The target is a bacterial ACT domain-containing protein: MRDLAIHVTHRPGEIARVATALGRKDVNIKSIAGMGMNTQGIIRIIPDDIEAARSALQDANIRFEESELATALLENKAGELAEVASKLMNVNVNIHAIYVIGLDGELVEVAMAVDDIKKAKKALE

The starting design is an 86-residue minibinder: DDDDELDFEFSDIDKALFRLLAALLQESEDGEQFGISPYEKGGKERVLLSVVDLDDEDELEEKELTEEEFIDLAAEYAEALDEEDQ

The predicted pose of the binder on its target:
């Protein structure tokens, strides 16, 4: 599972440009996340087809950063995400983004963008 | 059709998704991340909204919406944003 990170200003035209680029290639979005600060932000997209998404953004001259995600299946209880974060902190892995990509009964599936995917996956085994 | 970018049709969910994303980026507090995940449940489309504080991972909130509820919410946020821009 991979995501694409795109730096934007908070102007609607920039987000519309990203949306148009993905729509032209019929890229399906599994999840989208955002974090903003003042006039700037980052949007992150988990596409169903990563190759189509890369092609769509490249064809529109939109810069992006791509990463591999670590996934976890958690109980939907307080403290479960904090426990995952502690496991990663204990091996000096930072979390850049957290996606909630599924809810199935009492289980929550999360995907995480991290600075060291190999350490993250090992810590979460 | 290789020259008609405006004939690309976004689904109502995709339009609502990007509209809400734009509004939430303006309203977000430092360290808050919001997520929007369309998914299918029982043959029907649903939307999972989430808010997580990356500085305090004990705060994970999620809410499941129907497609109609999500589209209405996105329109409501877009209207509120226009009022603030006087």
């Amino acid at each position: 599972m991979r995501d694409l990170a795109i730096h934007v200003t908070h102007r609607p035209g920039e987000i519309a440009r990203v949306a148009t680029a993905l729509g032209r290639k019929d890229v399906n979005i599994k999840s989208i996340a955002g974090m903003g600060m003042n006039t700037q932000g980052i949007i992150r997209i988990i596409p169903d087809d990563i190759e189509a998404a890369r092609s769509a953004l490249q064809d529109a001259n939109i810069r992006f950063e791509e990463s591999e995600l670590a996934t976890a299946l958690l109980e939907n209880k307080a403290g479960e995400l904090a426990e995952v974060a502690s496991k990663l902190m204990n091996v000096n892995v930072n979390i850049h983004a957290i996606y909630v990509i599924g809810l199935d009964g009492e289980l929550v599936e999360v995907a995480m963008a991290v600075d060291d995917i190999k350490k993250a996956k090992k810590a979460l085994e | 059709d290789d020259d008609d970018e405006l004939d690309f049709e976004f689904s109502d969910i995709d339009k609502a998704l990007f509209r809400l994303l734009a509004a939430l980026l303006q309203e977000s507090e430092d360290g808050e991340q919001f997520g929007i995940s369309p998914y299918e449940k029982g043959g029907k489309e649903r939307v999972l909204l989430s808010v997580v504080d990356l500085d305090d991972e004990d705060e994970l909130e999620e809410k499941e919406l129907t497609e109609e509820e999500f589209i209405d919410l996105a329109a409501e946020y877009a209207e509120a944003l226009d009022e603030e821009d006087q």

The site centers on an exposed strand edge. Binder strand 1 pairs with target I32 and G34, while binder helix 1 covers a hydrophobic patch around target I15, A19, I32 and I43. Binder strand 2 and the following loop reach a second patch around target L81, I98 and V100.

Every structure and effect here comes from computational prediction, not measurement. Each step makes replacements in the baseline, the best binder so far.

What happens to predicted binding if we go with D30N, Q33S and E62G? It gets far weaker, so the baseline stays. Binder Q33, on strand 1, rests against target A33, A97 and I98 and hydrogen-bonds to the I98 backbone, whereas binder D30 and E62 only graze the target. Serine may be too short to substitute, but the variant cannot be placed reliably, leaving the cause uncertain.

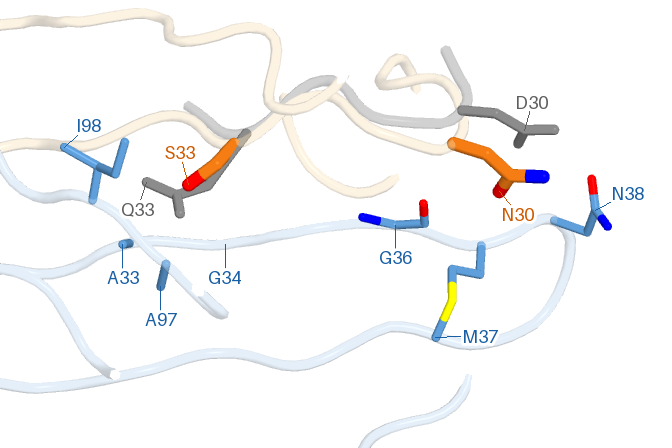
Q33S and D30N near target A33, M37, A97 and I98, with old side chains gray, new ones orange and target residues blue. Throughout, dashed lines are the polar contacts of just the one model drawn; only those that persist from model to model count as bonds in the text.

Do Q33I, F34R and L48F leave the target bound more firmly than the baseline does? No, far less firmly, by prediction. In the baseline, binder Q33 bonds to the target I98 backbone, binder F34 pairs with target G34, and binder L48 meets target V100, G102 and L103. No dependable arrangement emerges for the variant. Isoleucine's lack of a polar tip is one possible cause, as is the added charge or bulk.

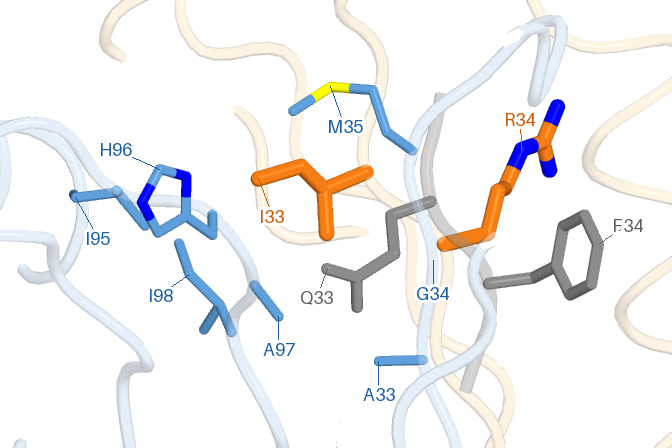
Q33I and F34R near target A33, G34, A97 and I98.

Are L17M, E29K and E62I harmful or helpful? Helpful, the prediction says, and all three enter the baseline. On strand 3, binder E62 only skims target N76, but I62 settles against target V100 and V108, a nonpolar surface that plausibly suits it better. Binder M17 keeps target I32 and adds I29, while binder K29 stays peripheral. Either hydrophobic replacement could contribute.

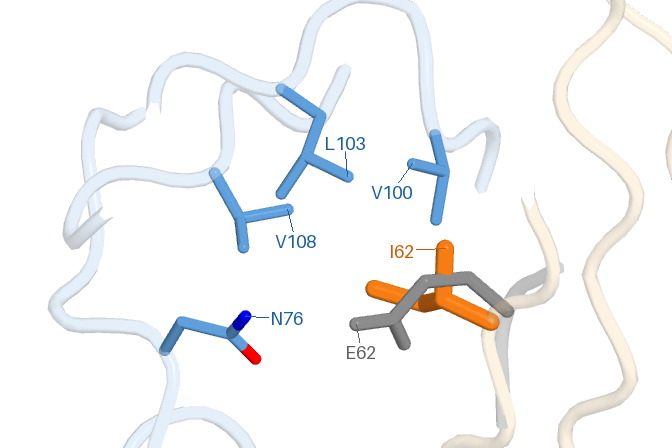
E62I near target N76, V100, L103 and V108.

Does the F10L, F18R, L54V variant show enhanced predicted affinity over the baseline? No, diminished. On helix 1, binder F18 covers target A19, I29 and I32; arginine shifts to target I15 and A16. In the loops, binder L10 loses target G23 and binder V54 loses target I98. Thinner hydrophobic coverage probably matters, though no single replacement can be blamed.

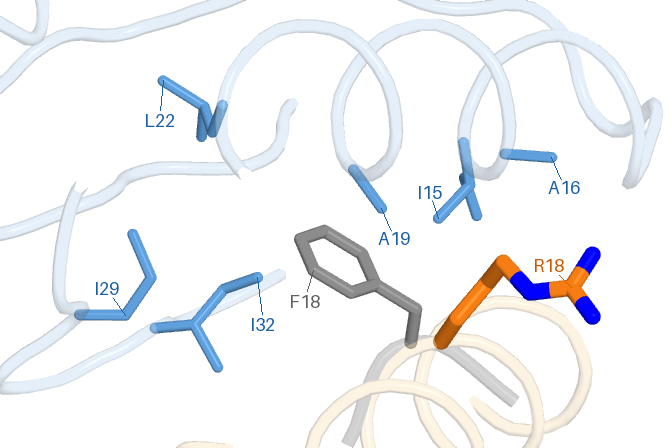
F18R near target I15, A16, A19, I29 and I32.

Is the F8M, A22L, I36M variant better, worse or the same for predicted binding? About the same, and such ties leave the baseline in place. Binder M36 preserves both backbone pairing and side-chain contact with target I32. Binder L22 leans on target I15, while binder M8 gives up target G23 and R24, so gains and losses may cancel.

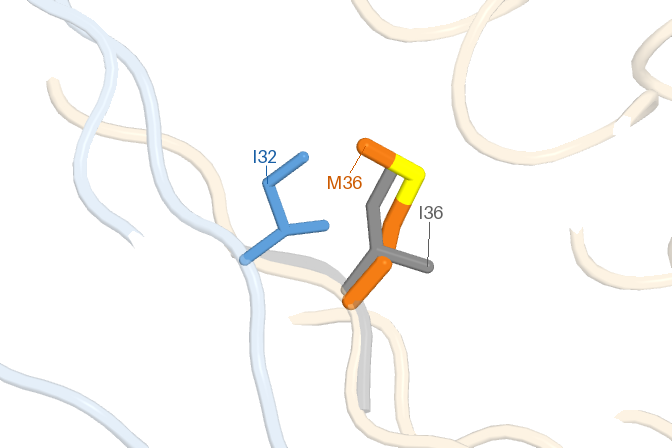
I36M beside target I32.

What happens to predicted binding with L21F, L25D and K41L? It is roughly unchanged. Binder F21 adds target I15, A33 and G34 to leucine's contacts, and binder L41 reaches target D104. Binder D25 leaves target H10, G34 and M35 for I15 and a hydrogen bond to N38. The cost of placing a charge beside nonpolar residues may offset the added contact.

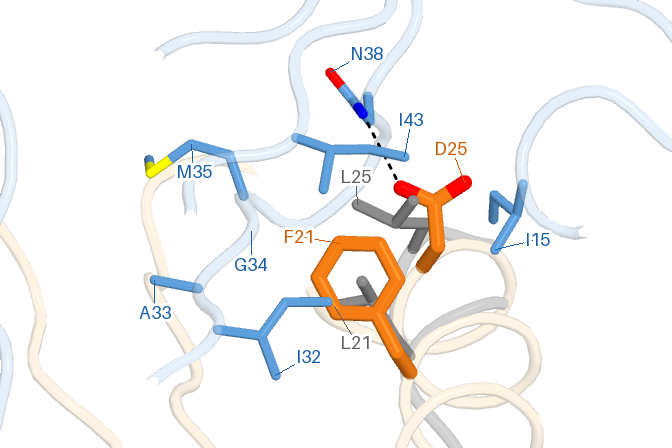
L25D and L21F near target I15, I32, G34, N38 and I43.

Do L21S, S28V and F34L give a firmer predicted hold than the baseline? No, a looser one. Binder L21 nestles against target I32 and I43, a patch that small, polar serine hardly reaches. Binder V28 lacks the hydroxyl that bonds to the target G36 backbone. Binder L34 still pairs with target G34, making the other two replacements likelier causes.

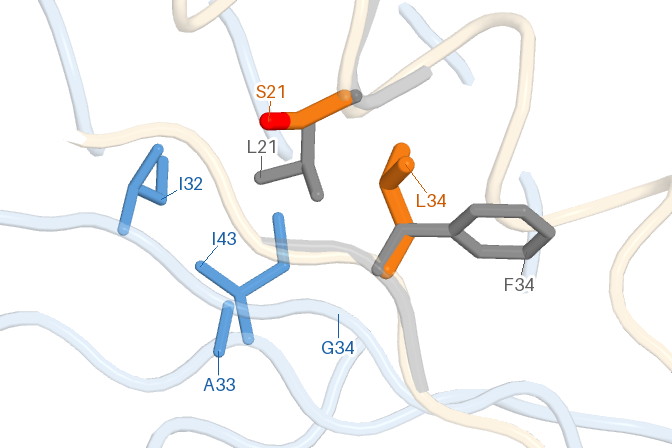
L21S and F34L near target I32, A33, G34 and I43.

Are Q26N, E32D and D58K harmful or helpful? Neither, by prediction. Binder positions 26 and 32 remain at the fringe. The longer binder K58 lies against target A82 and A85, but neighboring binder E57 loses target L81 and A85, so the loop seems merely to trade contacts.

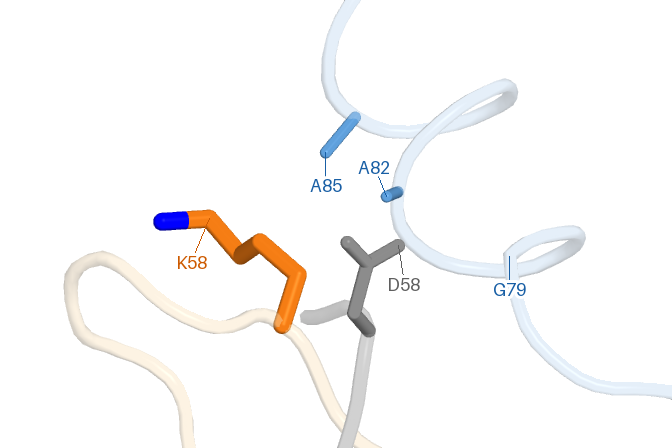
D58K near target G79, A82 and A85.

Does the P38L, L54M, E57M variant show enhanced computed affinity? Yes, enhanced, and it becomes the baseline. Binder L38 forms a backbone hydrogen bond with target K30, probably because leucine has the backbone NH that proline lacks. Binder M54 keeps target M35 and I98 and adds I95 and A97. Binder M57 keeps target L81, exchanges A85 for I95 and I98, and makes a backbone bond with A82. Flexible, nonpolar methionines seem suited to this patch, though their share cannot be separated from that of the longer strand pairing.

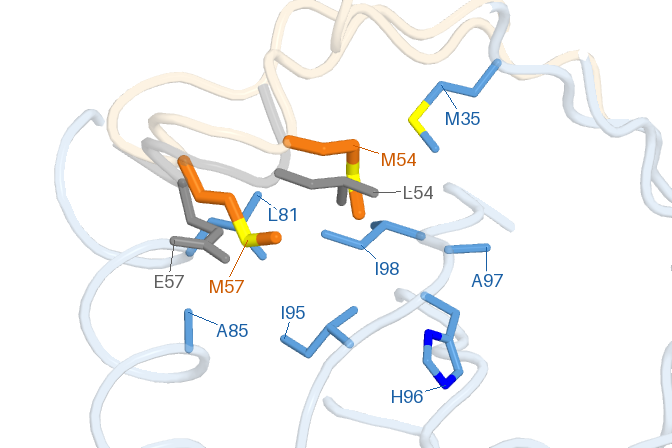
E57M and L54M near target M35, L81, I95, A97 and I98.

Is the G35A, L38M, S50V variant predicted to bind better, worse or the same? About the same. Binder A35 brings a methyl group against target A33, and binder V50 meets target V100 as serine does. Binder M38 keeps the bond to target K30, as expected for an interaction made through the backbone.

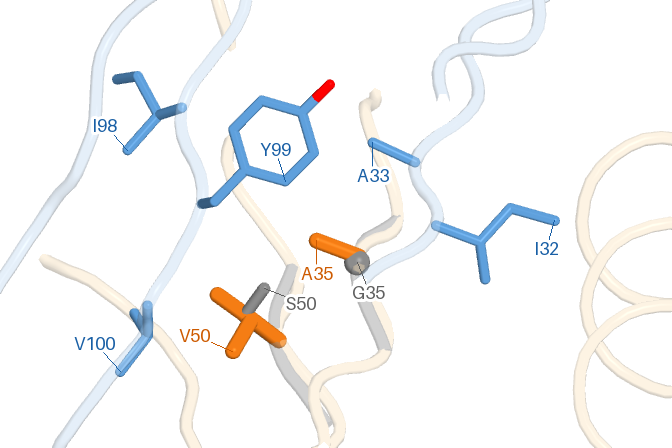
G35A and S50V near target I32, A33, I98 and V100.

What happens to modelled binding if we go with L21D, S37G and Y39V? It gets much weaker. Binder L21 spans target I32, A33, G34 and I43; aspartate retains only I32 and brings charge into a greasy patch. Binder G37 loses serine's hydrogen bonds to target S31 and the V100 backbone, and binder V39 loses tyrosine's hold on target L103. Any of these could be costly.

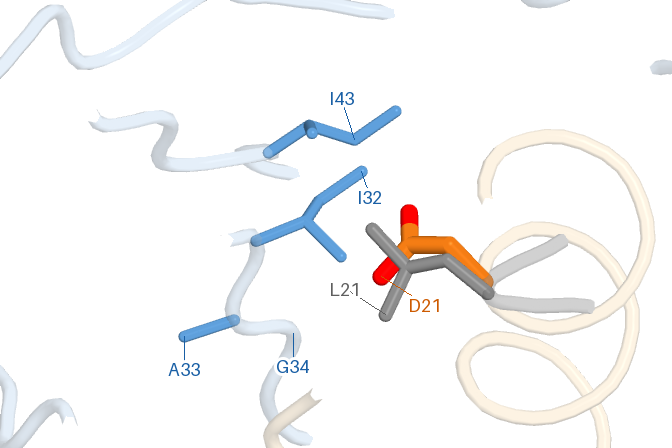
L21D near target I32, A33, G34 and I43.

Do S37W, L38D and Y39L leave the target more firmly bound? No, much less firmly in the prediction. Binder W37 spreads across target M1, K30, S31, I46, V100 and I101 and bonds to the I101 backbone, but forfeits serine's hydrogen bonds. Binder D38 still pairs with target K30, while binder L39 makes no lasting contact. Since binder L21 also loses target A33 and G34, tryptophan may be disturbing the fit despite touching more surface.

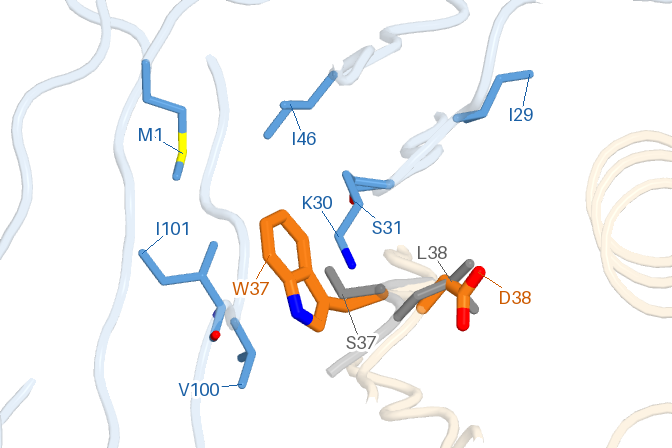
S37W and L38D near target K30, S31, I46, V100 and I101.

Are L25M, Q33E and L38I harmful or helpful? Neither, as modelled. Binder E33 retains the hydrogen bond to the target I98 backbone, suggesting that glutamine's length and polar tip matter more than its neutrality. Binder M25 swaps target M35 for I43, and binder I38 maintains the pairing with target K30.

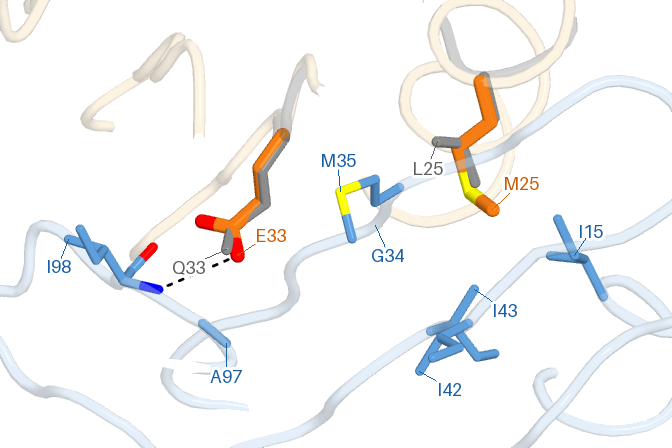
Q33E and L25M near target G34, M35, I43, A97 and I98.

Does the L21I, S28R, G31R variant show enhanced predicted affinity? No, comparable. Binder I21 stays against target I32 and A33 but loses G34 and I43. In the loop, binder R31 gains a backbone bond with target G36, while position 28 has no stable contact before or after. The new bond may compensate for the reduced packing.

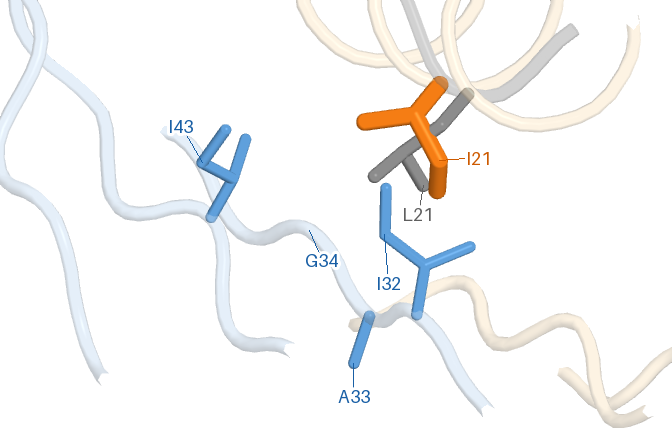
L21I near target I32, A33, G34 and I43.

Is the F18L, L60F, E64Q variant better, worse or the same for predicted binding? Worse. Binder F60 extends from target V100 to L74, L81, V108 and V110, and binder Q64 meets target L103. However, binder L18 loses target I32 and I45, and its helix neighbors M17 and L21 shed contacts too. A less well seated helix may outweigh the gains elsewhere.

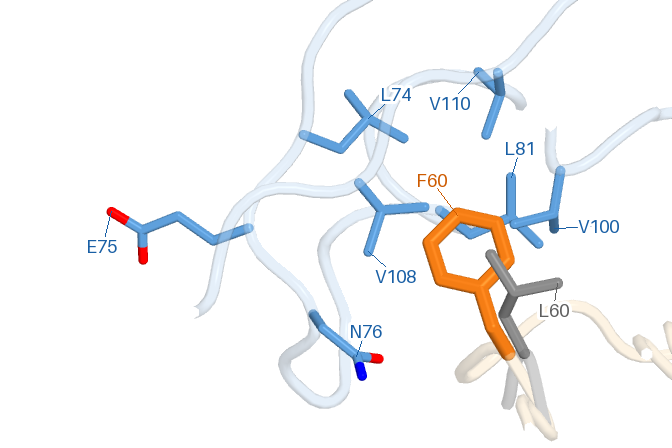
L60F near target L74, L81, V100, V108 and V110.

What happens to computed binding with L21F, D30S and E59F? Nothing much. Binder F21 adds target I15, binder S30 hydrogen-bonds to target N38, and binder F59 fits against target L74, L81, V100, V108 and V110, whereas glutamate only brushes A78. Binder M17, F18 and M54 lose some contact, but the contacts do not clearly explain why the additions bring no benefit.

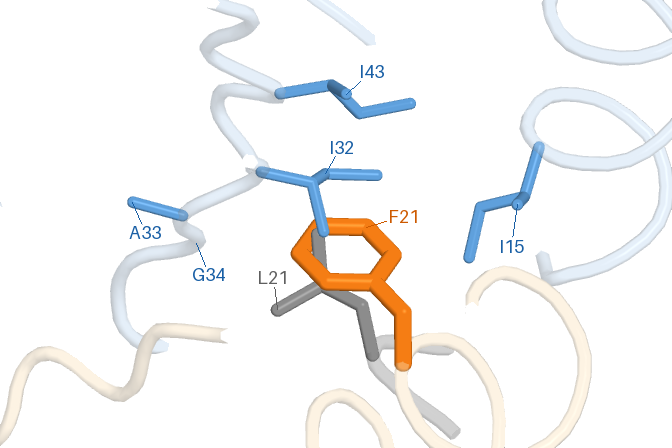
L21F near target I15, I32, A33, G34 and I43.

Do E9D, D14Q and F18Y leave the target bound more firmly than the baseline does? Yes, more firmly by prediction, and all three are kept. Binder Q14 turns a glancing approach into contact with target N28 and a hydrogen bond to the I29 backbone. Binder Y18 keeps a ring on target A19 and I32, exchanging I45 for I15 and I29. Binder D9 sits near the like-charged target D26, so the helix replacements are the likelier contributors.

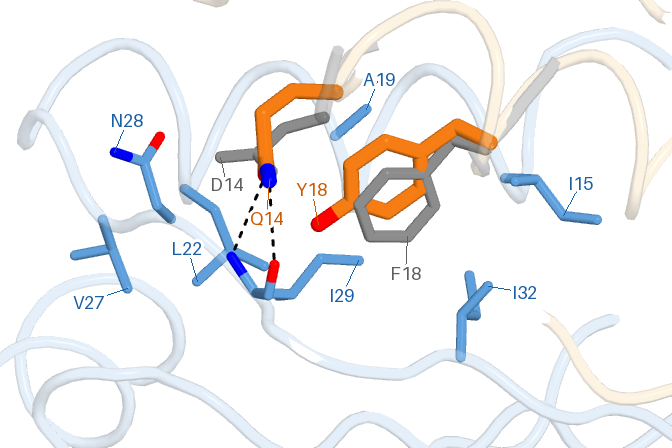
F18Y and D14Q near target I15, A19, N28, I29 and I32.

Are E5M, F34V and Y39F harmful or helpful? Neither, according to the prediction. Binder M5, like glutamate, makes no persistent contact, and binder V34 keeps the backbone pairing with target G34. Binder F39 covers target G102 and L103 just as tyrosine does, suggesting that the hydroxyl is dispensable.

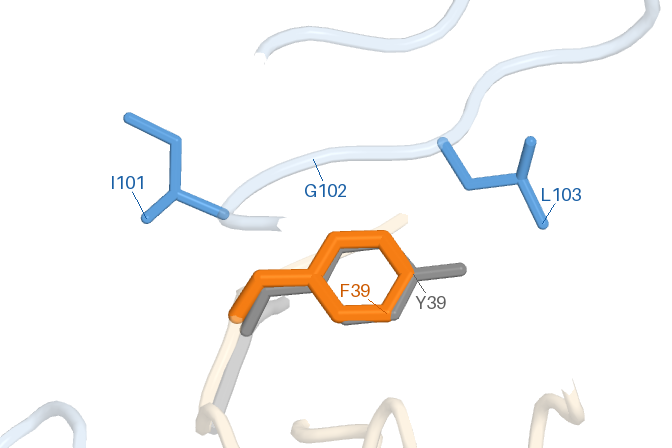
Y39F near target I101, G102 and L103.

The best design carries E9D, D14Q, L17M, F18Y, E29K, P38L, L54M, E57M and E62I, and is predicted to bind far better than the start, with a confidently modelled interface: DDDDELDFDFSDIQKAMYRLLAALLQESKDGEQFGISLYEKGGKERVLLSVVDMDDMDELEIKELTEEEFIDLAAEYAEALDEEDQ

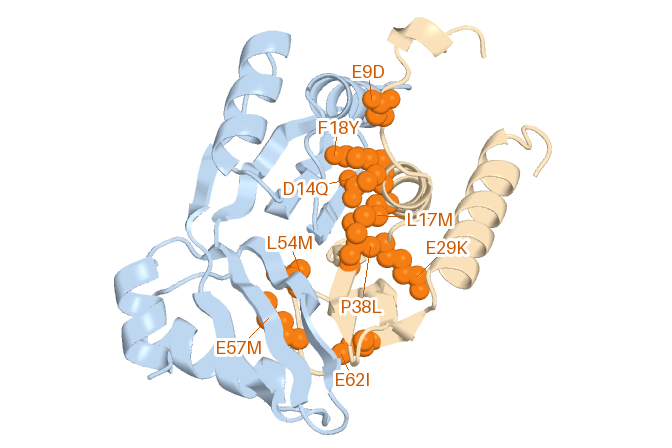
The whole final complex, with the target pale blue, the binder pale orange and side chains that differ from the start as orange spheres.

The predictions favor a paired strand flanked by hydrophobic packing, although preferences at single positions remain inferences because replacements always come in groups. Binder positions 34, 36 and 38 pair with target G34, I32 and K30 and accept several nonpolar side chains, with proline best avoided at 38. Along that binder strand, the favored residues are glutamine or glutamate at 33, a small hydrogen-bonding serine at 37 and an aromatic ring at 39.

On binder helix 1, the predictions favor glutamine at 14, methionine at 17, an aromatic residue at 18 and a sizable hydrophobic one at 21. On the other flank, they favor binder methionines at 54 and 57 against target I95 and I98, and isoleucine at binder 62 against target V100 and V108. Designs fare worse when their changes include losing the ring at binder 18 or 39, serine or aspartate at 21, serine or isoleucine at 33, or glycine or tryptophan at 37. Extra bulk brings no predicted advantage when existing helix packing or strand hydrogen bonds are lost along the way.